Interviewer: The target is a winged helix-turn-helix domain-containing protein from Bacillota, possibly just one domain of it: MLNESRAELIKDGKSIGLSAKELKILSLFAHNQNQIISKEKLWDKVWGEDYVGFDNTIMVHIRKVREKLEDNPSKPEYILTIKGLGYKLAVKED

The starting binder is a nanobody: QVQLVETGGGLVQPGGSLRLSCTASGFTGILFLATWYRQAPGKQRELVAVIIGGRGKTNYTDSVRGRFTISRDNTKNMVYLQMNSLKPEDTAVYYCNVVGADSWGQGTQVTVSS

The predicted pose of the binder on its target:
């Protein structure tokens, strides 16, 4: 594994980079497309046993991913909240 | 687990065309977020094109917009870059990336020269 910026997006003609944690979150979702990932699984896979700030840290990072990934972060198309259960990367072809 | 292999580079005259291919071996599902980058000698790696989402929304940097087209074939785990109207400034090693891949590939050299 080399180099600094492995995942970038183009938004309004400008390149926007993903942080290491944001990329790890997206990679986890990319391997679990259309499946609900609980907050506990997300924490375990991305942060491990680092327990400080559990709920707040997840919400902040999901928000940051949405801000970069979604056309409208307030009405996400890709990273969906599944009330009471967790989060899901929604993938529809066509 | 997921390895990237770029092919299709070569030597071409200004105004020519090339089609690059990227195989994401071992990936399961659709290639949700894929990018092409390029790196010229002595320069930083720069983003060229992005394809995102199930419907495949595309975006490009200004320097290639209208000349390059990113596409993909999820059934073959392939990402493509069609490069038209090539200029000497497009000379670089081209790399793909896919979210979920473990590392960069070796890249494929594109040289635009008379």
């Amino acid at each position: 594994m080399l180099n600094e910026s492995r995942a970038e997006l183009i938004k309004d003609g400008k390149s926007i980079g993903l942080s290491a944690k944001e990329l790890k979150i997206l990679s986890l979702f990319a391997h679990n497309q259309n499946q609900i990932i609980s907050k506990e699984k997300l924490w375990d896979k991305v942060w491990g046993e680092d327990y400080v700030g559990f709920d707040n840290t997840i919400m902040v990072h999901i928000r940051k991913v949405r801000e970069k990934l979604e056309d409208n972060p307030s009405k996400p198309e890709y990273i969906l909240t599944i009330k009471g259960l967790g989060y899901k990367l929604a993938v529809k072809e066509d | 687990q997921v390895q990237l292999v770029e092919t299709g580079g070569g030597l071409v005259q200004p105004g020519g065309s090339l089609r690059l291919s990227c195989t994401a071996s071992g990936f399961t599902g659709i290639l949700f977020l894929a990018t092409w980058y390029r790196q010229a000698p002595g320069k930083q790696r720069e983003l060229v094109a992005v394809i995102i989402g199930g419907r495949g929304k595309t975006n490009y940097t200004d320097s290639v917009r209208g000349r390059f087209t990113i596409s993909r074939d999820n059934t073959k785990n392939m990402v493509y870059l069609q490069m038209n109207s090539l200029k000497p400034e497009d000379t670089a090693v081209y790399y793909c990336n896919v979210v979920g891949a473990d590392s960069w590939g070796q890249g494929t050299q594109v040289t635009v020269s008379s």

How does it sit?

Designer: Every structure and outcome here comes from computation, with nothing measured. Numbering runs sequentially along each chain, without an antibody scheme. In the binder's CDR1 loop, F32 rests against target L69, Y78, L89 and V91. Framework and CDR2 residues line the target's E8 to I10 strand, while CDR3 reaches its helical L23, L26 and S27.

Interviewer: The first round swaps T to S at position 35 in CDR1 and I to K at position 52 in CDR2. What happens?

Designer: Predicted affinity is higher, and this becomes the baseline. Like isoleucine, K52 lies against target Y78, but it adds a salt bridge to D71 and a hydrogen bond to L69's backbone. That probably explains the gain, though the swaps aren't separated. S35 loses only a marginal contact with target E8.

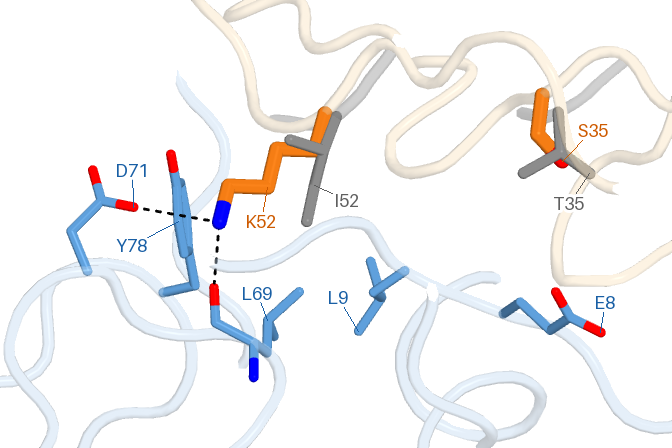
I to K at position 52 and T to S at position 35 near target E8, L69, D71 and Y78, with old side chains gray, new ones orange and target residues blue. Dashes in these pictures mark polar contacts in a single prediction; only those that persist from model to model count as bonds in the text.

Interviewer: Next come F to V at position 27 in CDR1 and V to D at position 50 in CDR2.

Designer: Again predicted affinity is higher, so both join the baseline. D50 keeps valine's contact with target I10 and adds a backbone hydrogen bond there, plausibly suiting an exposed strand edge. V27 gives up faint contacts around target H31.

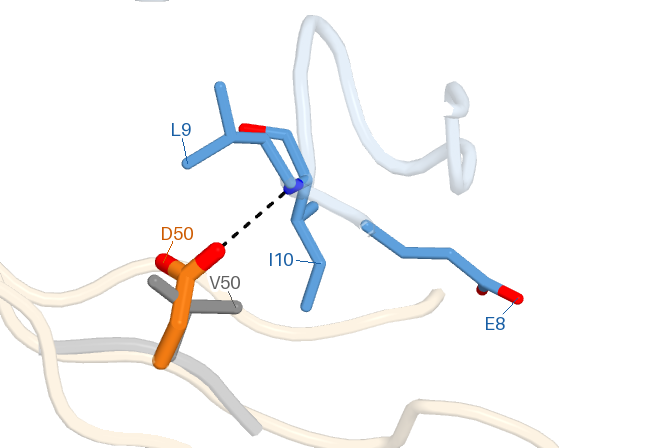
V to D at position 50, by target E8, L9 and I10.

Interviewer: And F to L at position 32, with R to N at position 55 in CDR2?

Designer: Predicted affinity is much lower, so the baseline stays. L32 leaves phenylalanine's hydrophobic patch for target A30. N55 trades a salt bridge with target D94 for a hydrogen bond to Y78, and binder K52 loses its earlier partners.

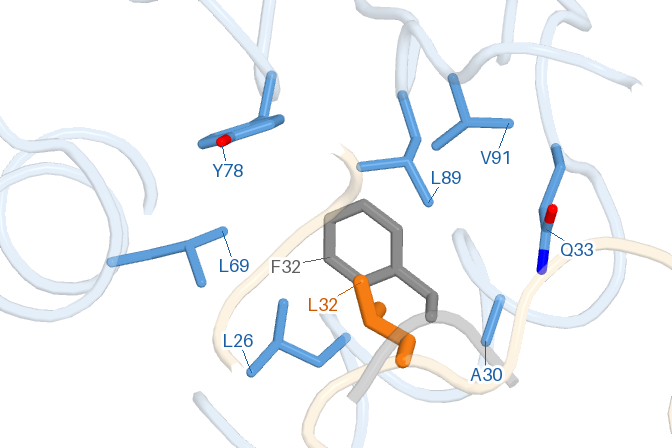
F to L at position 32, amid target A30, L69, Y78, L89 and V91.

Interviewer: What about I to L at position 30 and G to P at position 54, in CDR2?

Designer: The pair has far lower predicted affinity. In CDR1, L30 preserves the contacts with target Q33 and V91. P54 presses on target Y78 and V91, and binder R55 loses packing against D94. Proline may restrict a loop that needs glycine's flexibility.

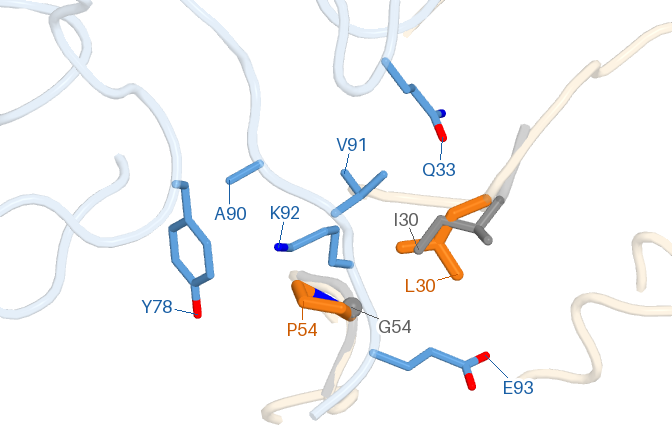
I to L at position 30 and G to P at position 54, near target Q33, Y78 and V91.

Interviewer: Suppose I to L at position 30 comes with F to P at position 32?

Designer: Predicted affinity ends up much lower. L30 additionally reaches target K92 and E93, but P32 keeps only L89 from the original patch, plus A30. Proline likely cannot span that surface.

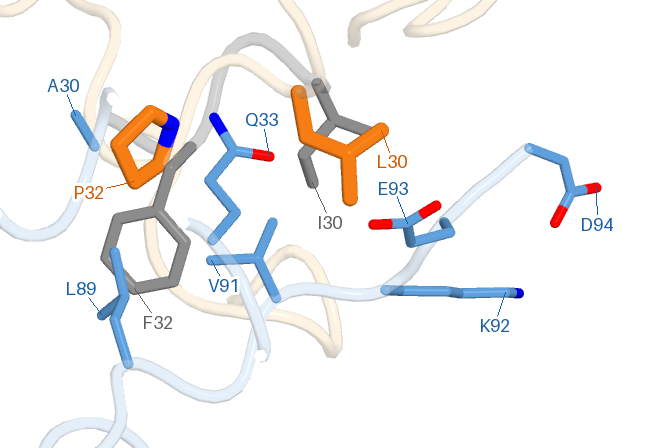
F to P at position 32 and I to L at position 30, near target A30, Q33, L89 and V91.

Interviewer: How about K to Y at position 52 and D to Y at position 102, in CDR3?

Designer: Here predicted affinity is lower. Y52 keeps the hydrogen bond and packs against target L9, L69 and Y78, but cannot form the D71 salt bridge. Y102 picks up target L2. The extra packing apparently doesn't replace the charge.

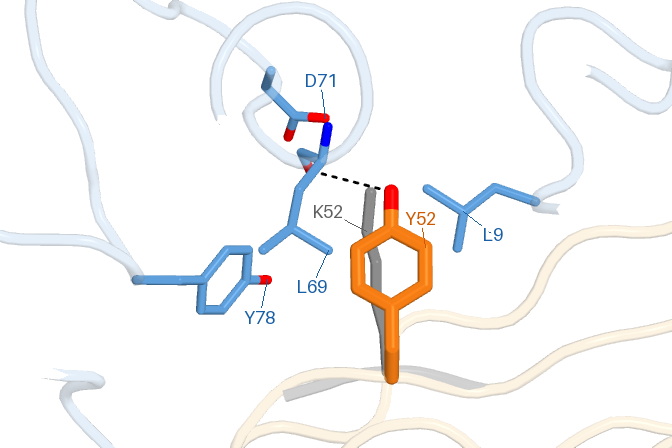
K to Y at position 52, by target L9, L69, D71 and Y78.

Interviewer: Within CDR3, V to R at position 99 and D to N at position 102?

Designer: Predicted affinity is far lower, and the binder has no reliable placement. V99 normally touches target L26, so a long, charged arginine may fit poorly. D102 only grazes target R6.

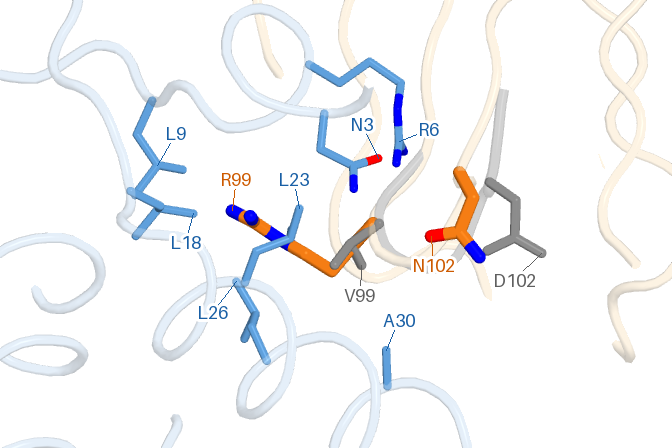
V to R at position 99 and D to N at position 102, overlaid on the baseline pose near target R6 and L26.

Interviewer: In CDR2, G to V at position 53 and G to Y at position 54?

Designer: Much lower predicted affinity, with the docking uncertain. The glycines skim target Y78 and V91 to E93. Side chains might crowd or reshape this turn.

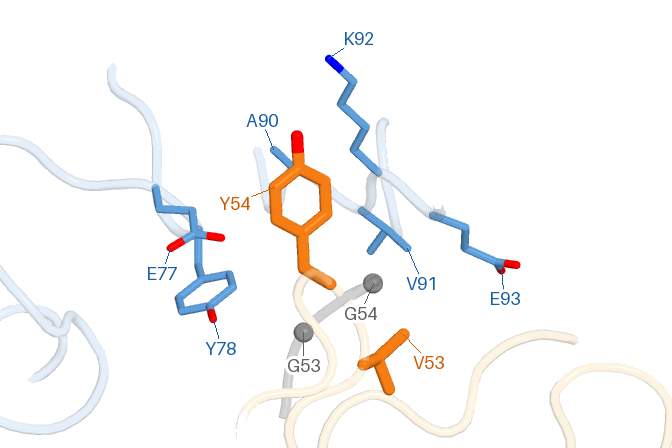
G to V at position 53 and G to Y at position 54, overlaid on the baseline pose near target Y78 and V91.

Interviewer: Then L to Q at position 33 in CDR1, with K to R at position 57 in CDR2?

Designer: These leave predicted affinity far lower, without a trustworthy pose. In the baseline, L33 meets target L9 and K57 pairs with D71. Arginine keeps the charge, so I suspect the polar glutamine, tentatively.

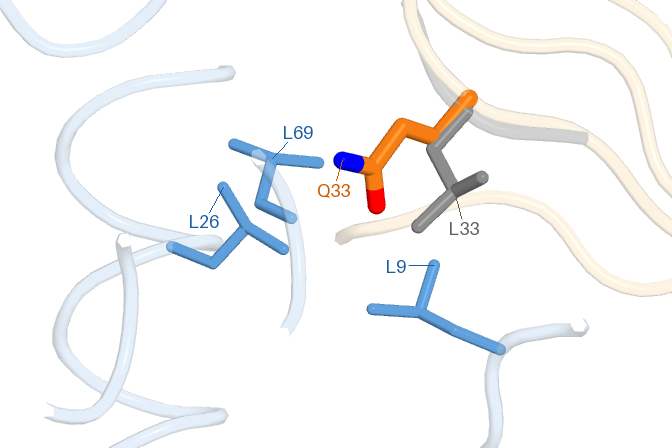
L to Q at position 33, overlaid on the baseline pose near target L9, L26 and L69.

Interviewer: And L to T at position 33 with G to R at position 53?

Designer: Predicted affinity is much lower, and no clear binding mode emerges. Threonine may be too short for target L9, or arginine too bulky beside Y78.

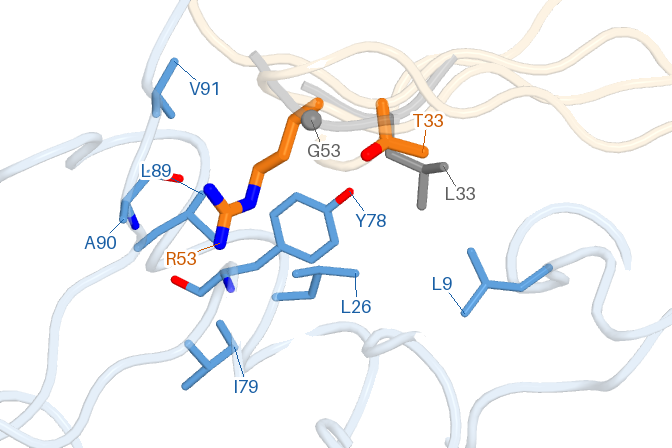
L to T at position 33 and G to R at position 53, overlaid on the baseline pose near target L9 and Y78.

Interviewer: What do K to F at position 52 and G to W at position 54 do?

Designer: They give lower predicted affinity. W54 covers target Y78, V91 and K92, but F52 offers only packing, losing lysine's hydrogen bond and salt bridge. Neighboring binder contacts slip too.

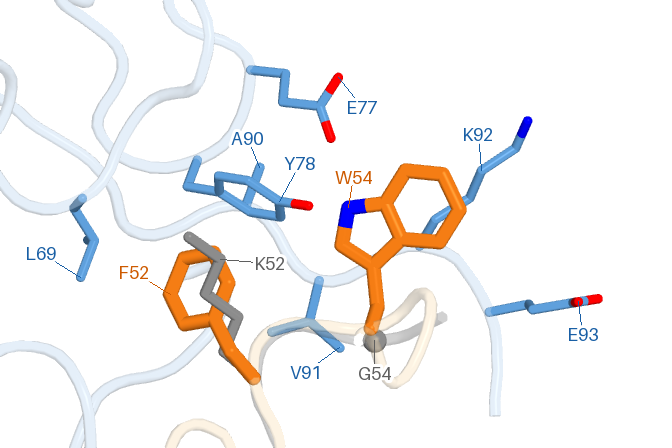
K to F at position 52 and G to W at position 54, near target L69, Y78 and V91.

Interviewer: Now R to Y at position 55, and N to D at position 97 in CDR3?

Designer: Predicted affinity comes out lower. Y55 lies along target K92 to D94 without arginine's salt bridge, and D97 loosens asparagine's contact with target R6. Either loss could matter.

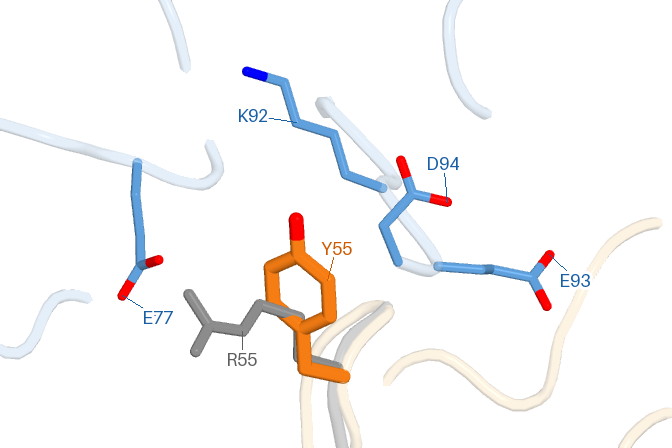
R to Y at position 55, by target K92, E93 and D94.

Interviewer: L to Y at position 33, with N to S at position 59 in CDR2?

Designer: That makes predicted affinity far lower. Y33 still meets target L9 and adds a hydrogen bond to E8's backbone, while S59 still touches I10. The contacts don't explain the drop.

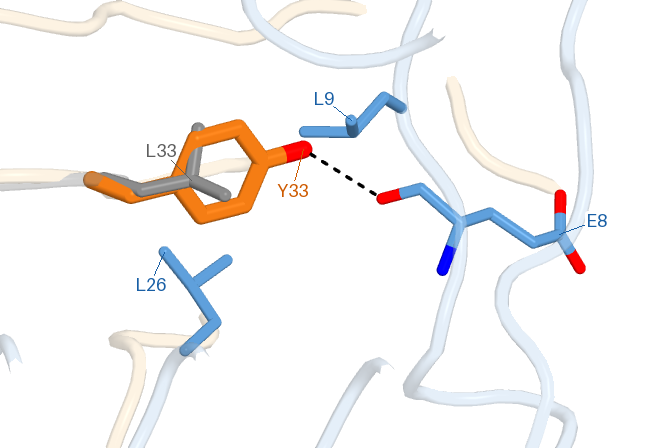
L to Y at position 33, by target E8, L9 and L26.

Interviewer: What of I to N at position 30 and N to D at position 97?

Designer: Predicted affinity is much lower, although N30 keeps its partners and D97 gains a salt bridge to target R6. Perhaps polar asparagine suits target V91 poorly, but the contacts show no cause.

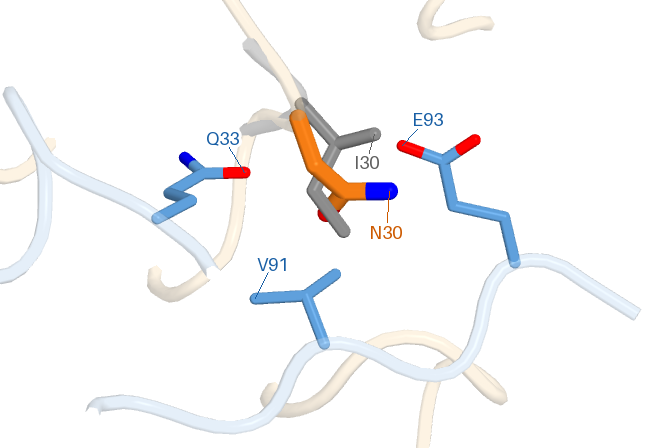
I to N at position 30, by target Q33, V91 and E93.

Interviewer: And F to I at position 32 with G to E at position 54?

Designer: The result is far lower predicted affinity. I32 retains only target L89. E54 hydrogen-bonds to target K92's backbone, but binder K52 loses its hold, suggesting the loop shifts.

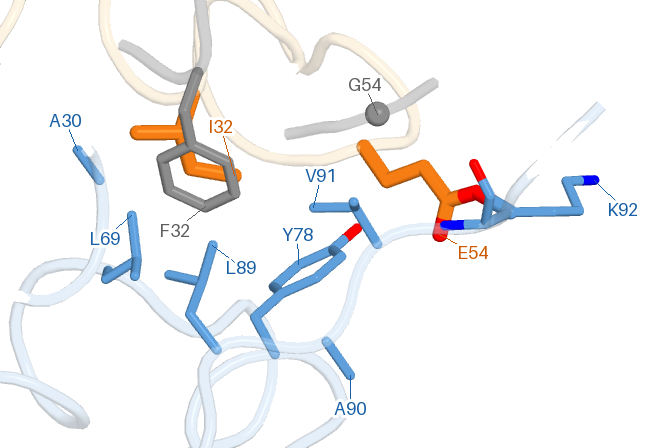
F to I at position 32 and G to E at position 54, near target Y78, L89 and K92.

Interviewer: How do D to S at position 50 and G to R at position 54 fare?

Designer: With these, predicted affinity is much lower. S50 loses the hydrogen bond to target I10, likely because it is too short. R54 forms a salt bridge with target E93, while binder R55 loses packing on D94.

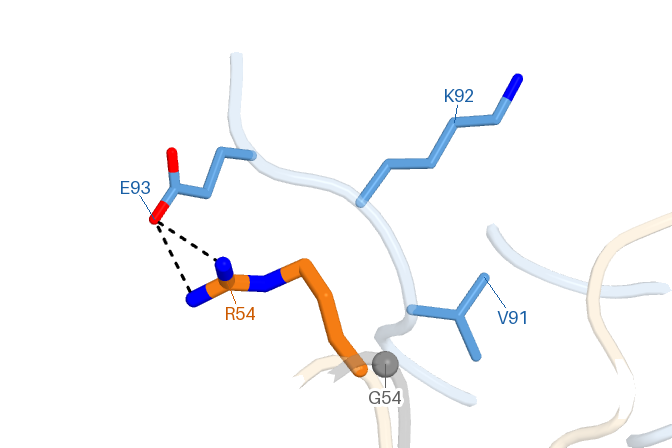
G to R at position 54, by target V91, K92 and E93.

Interviewer: F to L at position 32, this time with N to R at position 97?

Designer: Predicted affinity is far lower. L32 holds target L69 and L89 but misses Y78 and V91, and binder K52 loses its salt bridge. R97 scarcely reaches target R6, whose like charge may repel it.

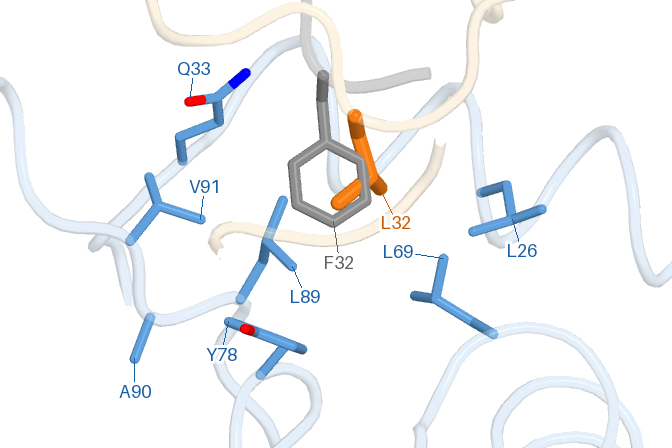
F to L at position 32, amid target L69, Y78, L89 and V91.

Interviewer: What about I to L at position 30 and D to E at position 102?

Designer: Predicted affinity is lower. L30 keeps its contacts and adds target E93, while E102 loses a faint touch on R6. Such small changes leave the decline unexplained.

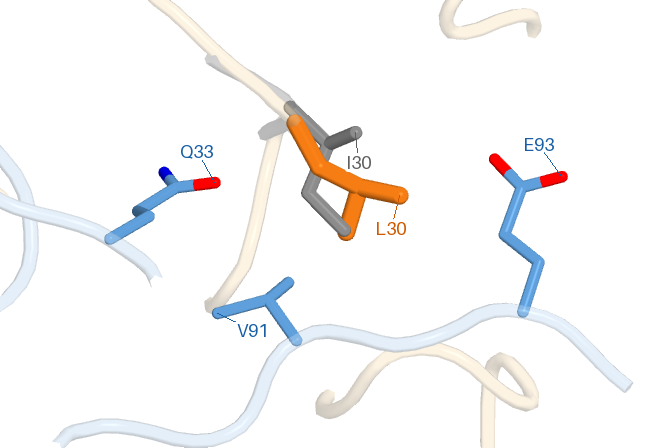
I to L at position 30, by target Q33, V91 and E93.

Interviewer: And N to P at position 97 with S to R at position 103, both in CDR3?

Designer: Predicted affinity is much lower, with no dependable pose. Both original residues lie by target R6. Proline could distort the loop's base, and arginine could repel R6.

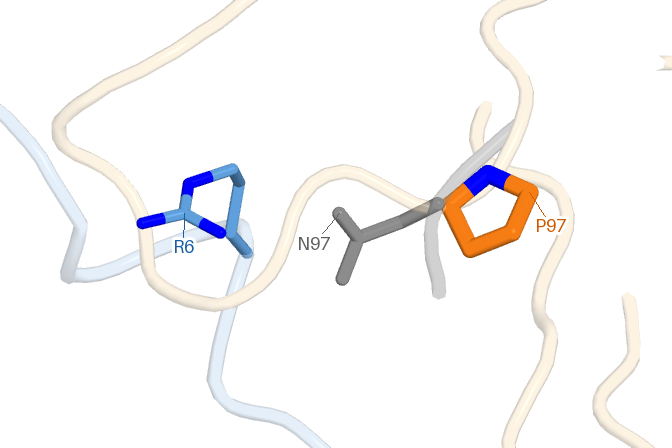
N to P at position 97, overlaid on the baseline pose beside target R6.

Interviewer: Which design comes out best overall?

Designer: The baseline from round two, carrying V27, S35, D50 and K52. Its predicted affinity is far higher than the start's, and its interface is modelled confidently: QVQLVETGGGLVQPGGSLRLSCTASGVTGILFLASWYRQAPGKQRELVADIKGGRGKTNYTDSVRGRFTISRDNTKNMVYLQMNSLKPEDTAVYYCNVVGADSWGQGTQVTVSS

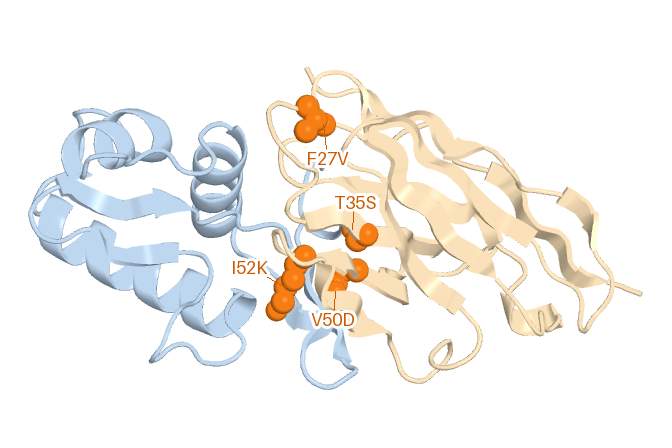
The whole final complex, with the target pale blue, the binder pale orange and changed side chains as orange spheres.

Interviewer: So what does this target want?

Designer: The predictions favor an aromatic F32 spanning target L69, Y78, L89 and V91, flanked by hydrophobic I30 and L33, with V99 against target L26. They favor positive charge toward the acidic loops, with binder K52 and K57 facing D71 and R55 facing D94. Along the target's strand, they favor backbone hydrogen bonds from binder Y37 and D50, and beside target R6, a neutral N97.

Since swaps come in pairs, single positions remain inferences. Still, the predictions argue against shrinking F32, replacing the glycines at 53 and 54, or trading those positive charges for aromatic bulk.